A tyrosine sits on a strand of this target, a bacterial molybdenum cofactor carrier, with leucines nearby and charged side chains farther out. Our starting design is an 82-residue minibinder that lays its second and third helices across this patch.

Target sequence: MMKIISGGQTGVDRGALDAALESGISVGGWCPQGREAEDGPIAEKYPLQELPDSGYKERTLKNVQDSDATVIIYFESISGGTEKTLLYCLNEKKPYLLIDGSGITQEIASKRIRHFIDKNQISLLNVAGPRASTEIRGYEYTKQAITLAMMELMKYS

Starting binder: MSDEELAEFKRKLLRLMRELNDAPPDGDPAERVKLIQELLKVLREFRAKNPEFTEEIVDFFDGLQNKYATGGDIDDPEDDDR

The predicted pose of the binder on its target:
């Protein structure tokens, strides 16, 4: 029932996908044509669809549009692709949840994500945040927060 | 911190969220970026100075995000309720 999507980039994107895969949660999302990410082509185990003739910017917008809501994980400040994700959420009038991973524990983040999902009746959740080259903390923080949130949701399903 | 100080901070968050969400979609992105940066800065500074209120402020902010994202009422009377 629950599905996690992302753009497949390193860092937060990949942490969310790995958390969902390891939790038995449906996984998807749009990635750039060529399955581009900063660590090379996105591995085939991630069931992402290539957005034709498109790069990071276009697939970011598409993932916001195709989701019920977006969780944005950041660390102290937002820039680059993470900033664009927030601007898209605002323009598309899509629900979003901002989590500062530098100030909020993964346990608190998971409770906020679970509440966000419940309050907004979310079935298809987009997860976004910085890539690993700009924020080394993003992968593990996101993986743990999403794993905890999915474990709690599955207890009640 | 006093109840008045907390209420004033919540009003500041509400003003910033309103400005951010009321900005036209095709307007200058740089202006929205400045509002985003100020919003995140004030949240970070508040949490650093008042860690015991972290959950309360986070819950309040999450509520604001939900109201504005769904096009729900931007409820000015709610500013006074607490």

Structures and outcomes here are all computed, with binding effects predicted from modelled interfaces rather than measured. Each round mutates the running best, initially the starting design. Mutated residues belong to the binder, and the residues they touch belong to the target.

## Round 1: Leu40 and Gln65

Phenylalanine goes in place of Leu40, which packs against target Tyr74 and Ile78. Methionine replaces Gln65, which rests on Tyr96 and Leu98 and hydrogen-bonds to the latter's backbone.

Set against the running best, the variant's predicted binding is far inferior. No reliable pose emerges, though crowding by the ring or the loss of a polar side chain could contribute.

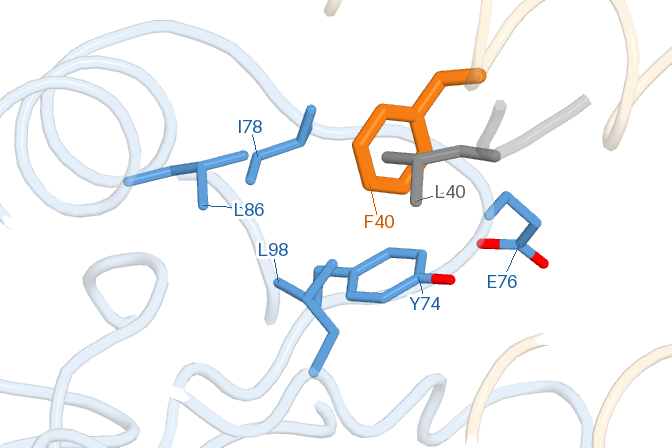
Phenylalanine in place of Leu40 near Tyr74, Ile78 and Leu98, with the old side chain gray, the new one orange and target residues blue. In every panel, a dashed line is a polar contact in that particular model; the description keeps to bonds found in a majority of the models.

## Round 2: adding Asp62 and Gly63

The same pair returns, with lysine in place of Gly63, which has no steady contact, and glutamate in place of Asp62, which touches target Leu97 and salt-bridges to Arg112.

For predicted binding, the set is highly detrimental. Phe40 additionally reaches Leu86 and Leu98, and Glu62 keeps the salt bridge. But the binder shifts, losing hydrogen bonds to the backbone of target Glu76 and Ile78. The larger side chains may fit only by displacing their neighbors.

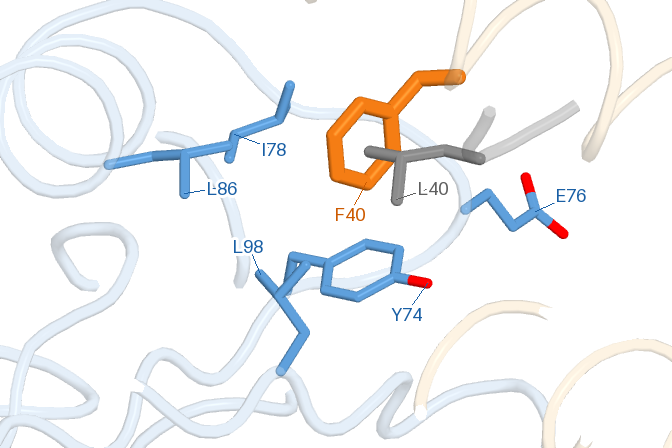
Phenylalanine in place of Leu40, with target Tyr74, Ile78, Leu86 and Leu98.

## Round 3: helices one and two

Leucine replaces Met17, which grazes target Tyr96, and methionine replaces Leu20, which touches Leu90. Valine replaces Ile36, packed on Leu86 and Leu87, and glycine replaces Gln37, hydrogen-bonded to Glu83 and the Ile78 backbone.

The variant is predicted to bind much worse, with no dependable pose. Glycine cannot make those side-chain bonds and tends to loosen helices, one plausible cause among several.

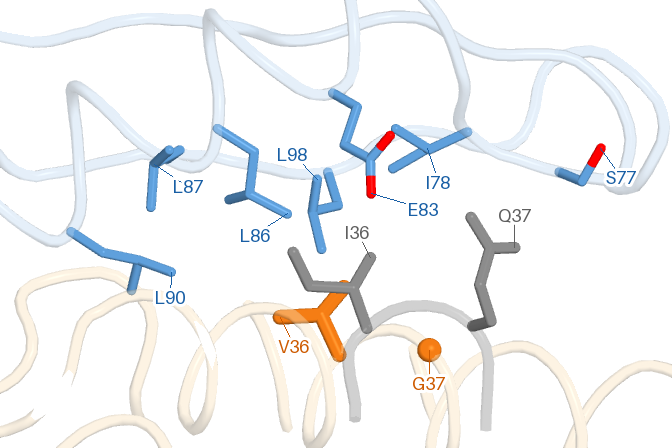
Valine in place of Ile36 and glycine in place of Gln37, near target Ile78, Glu83, Leu86 and Leu87.

## Round 4: a loop and helix three

Alanine replaces both Gln65 and Pro25, which touches target Asn91. Glutamine replaces Asn66, which contacts Phe116 and hydrogen-bonds to Asn120, and glutamate replaces Thr70, which brushes Pro95 and Asn120.

From what the model says, this likely diminishes binding greatly. The pose is uncertain, but alanine is presumably too short to cover the target strand as Gln65 does.

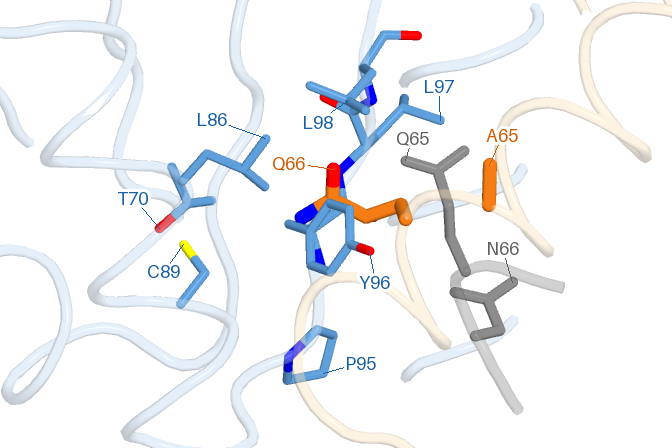
Glutamine in place of Asn66 and alanine in place of Gln65, overlaid on the earlier pose near target Tyr96, Leu97 and Leu98.

## Round 5: Arg47 and Thr54

Leucine goes in place of Arg47, the salt-bridge partner of target Asp100, and asparagine in place of Thr54, which skims Ile104.

The predicted outcome is a large loss of binding. Asn54 still only skims Ile104, while Leu47 has no steady contact. The missing charge pair is the likelier cause.

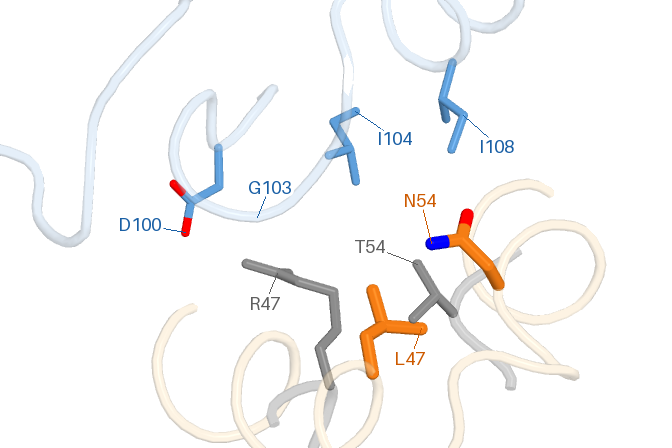
Leucine in place of Arg47 and asparagine in place of Thr54, near target Asp100 and Ile104.

## Round 6: Asn66

Glutamine alone goes in place of Asn66, which touches target Phe116 and bonds to Asn120.

Compared with the running best, predicted binding is inferior. Gln66 touches Phe116 and Lys119 but misses the Asn120 hydrogen bond, suggesting that the longer amide is poorly placed in this setting.

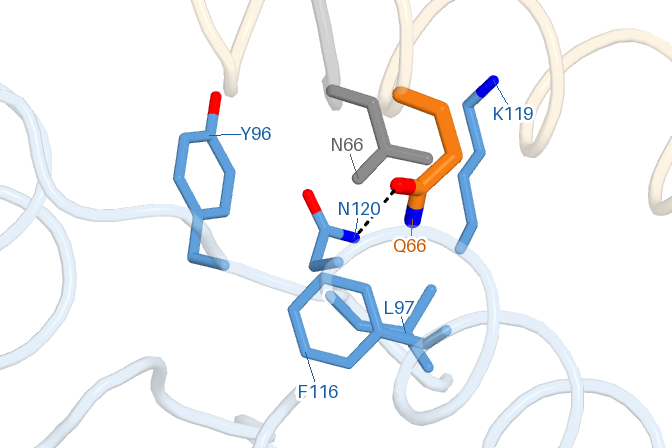
Glutamine in place of Asn66, beside target Phe116, Lys119 and Asn120.

## Round 7: leucines and charges

Phenylalanine replaces Leu20, against target Leu90, and Leu40, against Tyr74 and Ile78. Lysine replaces Arg47 and glutamate replaces Asp62, the partners of Asp100 and Arg112 respectively.

The combination is strongly detrimental to predicted binding and yields no trustworthy pose. The charges are preserved, so altered bulk or reach may be responsible.

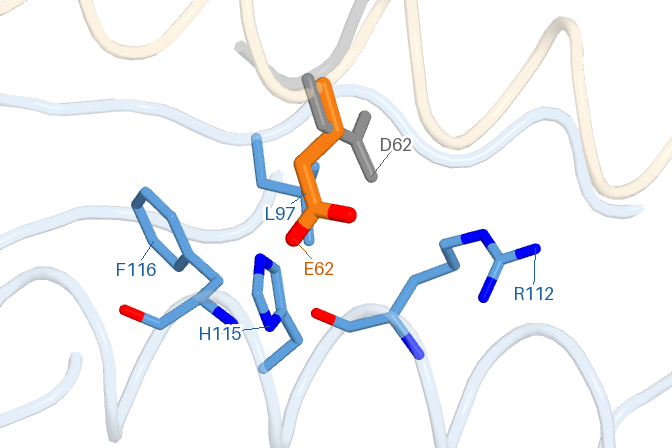
Glutamate in place of Asp62, near target Leu97 and Arg112.

## Round 8: Pro29

Isoleucine goes in place of Pro29, which has no steady target contact.

The variant is expected to bind worse. Ile29 gains packing against target Leu87, so the contacts don't explain the result. Proline may help shape the start of helix two.

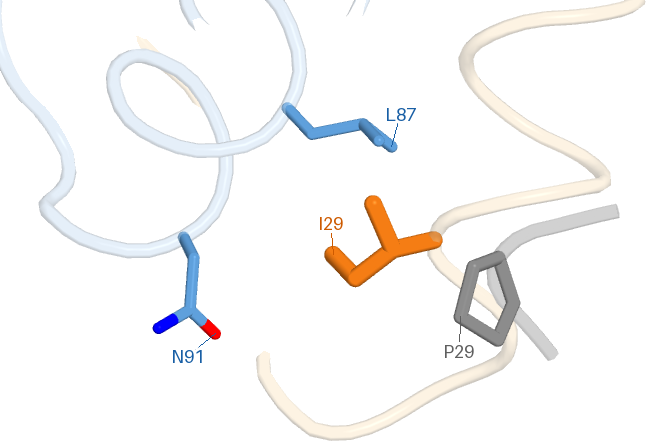
Isoleucine in place of Pro29 near target Leu87 and Asn91, with the old binder overlaid on the new pose.

## Round 9: Gln37

Lysine goes in place of Gln37, which hydrogen-bonds to target Glu83 and the Ile78 backbone.

The model says this likely enhances binding. Lys37 keeps the backbone bond and makes a salt bridge with Glu83, a charge match that probably outweighs binder Arg32 losing its bond to target Asn91. This becomes the running best.

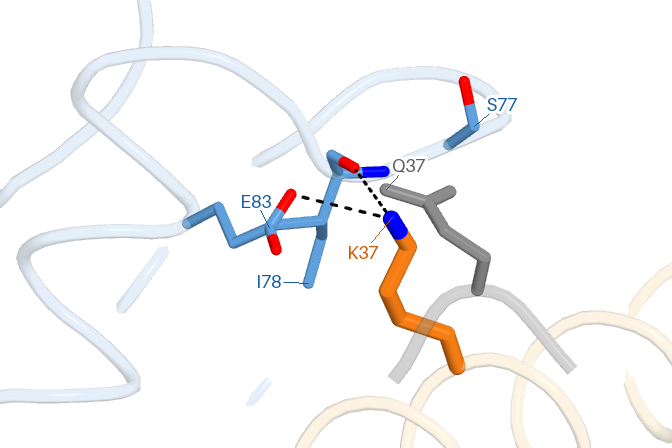
Lysine in place of Gln37, with target Ile78 and Glu83.

## Round 10: helices two and three

Asparagine replaces Val33, nestled against target Glu83, Leu86 and Leu87. Alanine replaces Leu40, which touches Tyr74, Ile78 and Leu98, and Val58, which touches Arg112. Proline replaces Asp59, paired with Lys111.

The outcome is a steep predicted loss of binding, without a credible pose. Stripping away hydrophobic surface and putting proline into a helix could each be costly.

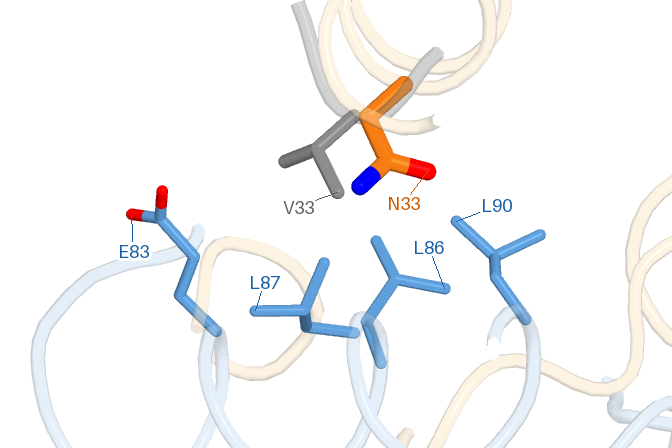
Asparagine in place of Val33, overlaid on the earlier pose near target Glu83, Leu86 and Leu87.

## Round 11: Asn66 and Ala69

Glutamine again replaces Asn66, which now only grazes target Lys119. Histidine replaces Ala69, currently without a steady contact.

Against the running best, predicted binding is superior. His69 packs on Pro95 and Tyr96, while Gln66 touches Lys119 and this time bonds to Asn120. Glutamine alone fared worse in round 6, so its value seems to depend on its surroundings. Both mutations carry forward.

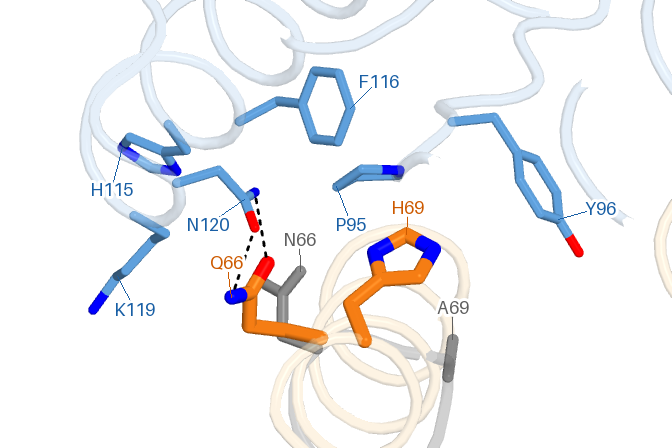
Histidine in place of Ala69 and glutamine in place of Asn66, near target Pro95, Tyr96, Lys119 and Asn120.

## Round 12: polar side chains

Phenylalanine replaces Arg32, which touches target Leu90, and lysine replaces Arg44, bonded to the Glu76 backbone. Glycine replaces Glu55, which touches Ile108 and pairs with Lys111, and aspartate replaces Gln65, bonded to Tyr96.

For modelled binding, these mutations are severely detrimental. No convincing pose appears, leaving the cause open, though glycine cannot keep the Lys111 salt bridge.

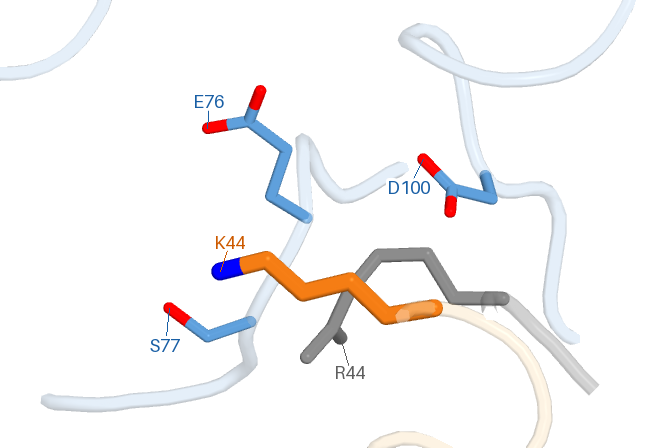
Lysine in place of Arg44, near target Glu76, Ser77 and Asp100.

## Round 13: across the binder

Leucine replaces Val58, against target Arg112, and glycine replaces Arg32, against Leu90. Histidine replaces Met17 and aspartate replaces the binder's Glu78, neither of which has a steady contact.

The variant is predicted to bind better. Leu58 spans Ile104 and Arg112, Gly32 scarcely meets Leu90, and His17 and Asp78 stay clear. Binder Ile36 gains target Tyr96, while Arg44 loses its backbone bond. Leucine's reach is a plausible contributor, but no mutation is isolated. All four carry forward.

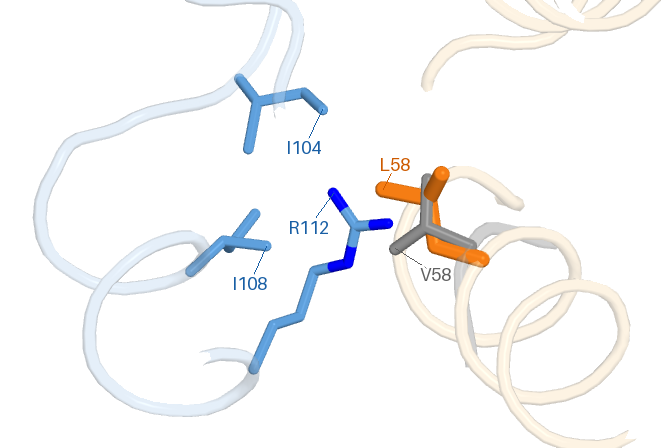
Leucine in place of Val58, with target Ile104, Ile108 and Arg112.

## Round 14: packing positions

Tyrosine replaces Val33, by target Glu83, Leu86 and Leu87. Isoleucine replaces Leu40, by Tyr74, Ile78 and Leu98, and Arg44, by Glu76. Phenylalanine replaces Leu58, by Ile104 and Arg112.

According to the model, binding likely diminishes sharply, and the pose is unresolved. The rings may be too large for spaces that suit valine and leucine.

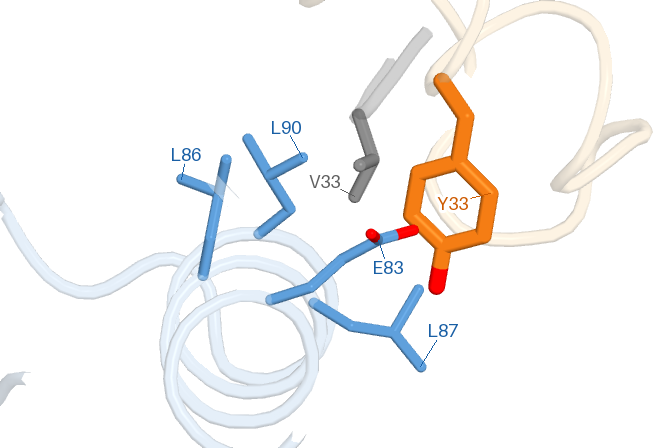
Tyrosine in place of Val33, overlaid on the earlier pose near target Glu83, Leu86 and Leu87.

## Round 15: along helix three

Arginine replaces Glu55, the partner of target Lys111, and serine replaces Leu58. Methionine replaces Gln65 and tyrosine replaces His69, both of which hydrogen-bond to Tyr96.

The result is a major loss of predicted binding. The pose shifts, the Lys111 bridge and Tyr96 bonds vanish, and Ser58 hardly reaches the target. Tyr69 packs on Tyr96, Leu97 and Phe116, apparently too little compensation.

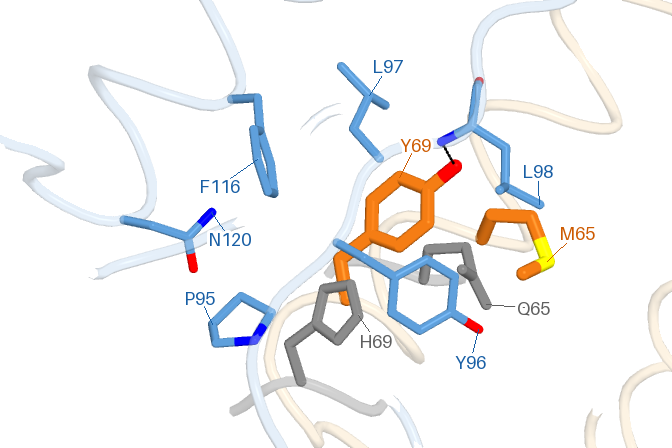
Tyrosine in place of His69 and methionine in place of Gln65, near target Tyr96, Leu97 and Phe116.

## Round 16: positions 29, 37, 66 and 69

Valine replaces Pro29, now touching target Leu87 and Asn91, and tyrosine replaces Lys37, paired with Glu83. Aspartate replaces Gln66, bonded to Asn120, and tryptophan replaces His69, on Pro95 and Tyr96.

Next to the running best, computed binding is inferior. Val29 adds Leu90 and Asp66 adds a bond to His115. However, Tyr37 keeps only a hydrogen bond to Glu83, and the backbone bonds to Ile78 and Tyr96 disappear, losses that may outweigh the gains.

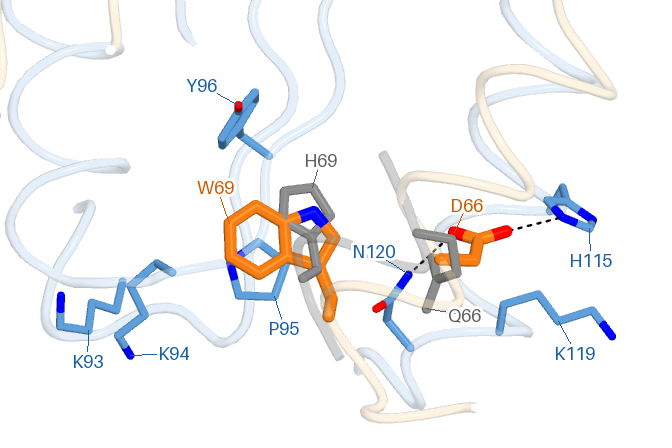
Tryptophan in place of His69 and aspartate in place of Gln66, near target Pro95, Tyr96, His115 and Asn120.

## Round 17: Glu55 and Asp81

Glutamine replaces Glu55, which touches target Ile108 and pairs with Lys111. Tryptophan replaces the binder's Asp81, which brushes Lys119.

The pair is highly detrimental to predicted binding. Gln55 only grazes its former partners, and Trp81 finds no steady contact. Both mutations remove a negative charge near a target lysine, a likely reason.

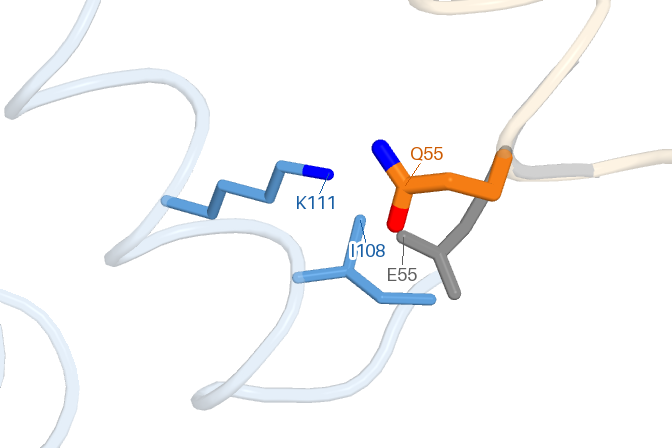
Glutamine in place of Glu55, with target Ile108 and Lys111.

## What the target wants

The best design overall comes from round 13 and also carries the mutations of rounds 9 and 11. It has a confidently modelled interface and is predicted to bind far better than the start.

Final binder: MSDEELAEFKRKLLRLHRELNDAPPDGDPAEGVKLIKELLKVLREFRAKNPEFTEEILDFFDGLQQKYHTGGDIDDPDDDDR

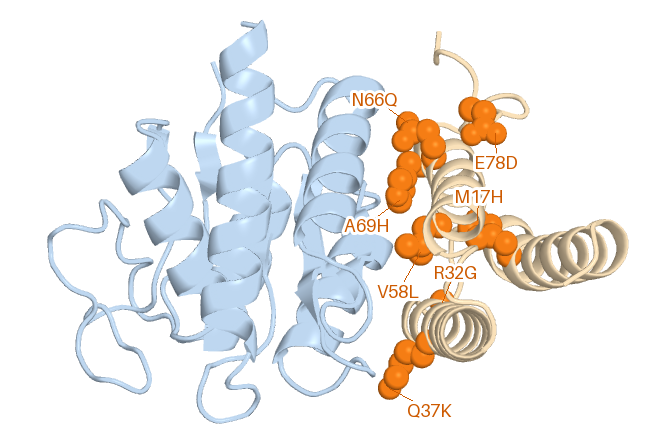
The final complex, with the target pale blue, the binder pale orange and side chains that differ from the start as orange spheres.

The predictions favor medium-sized aliphatic side chains for packing. Binder Val33, Ile36 and Leu40 cover the patch around target Ile78, Leu86, Leu87 and Leu98, and binder Leu58 reaches target Ile104.

Around these, they favor matched charges: binder Lys37 with target Glu83, Arg47 with Asp100, Glu55 with Lys111 and Asp62 with Arg112. Near the target's tyrosine, they favor side chains that both pack and hydrogen-bond, with binder Gln65 and His69 on Tyr96, and Gln66 reaching Asn120.

They argue against removing those charges, replacing binder Pro29, shrinking the packing residues, or putting rings at binder positions 33, 40 and 58. Most of these warnings come from combined mutations, so they are less certain for any single position.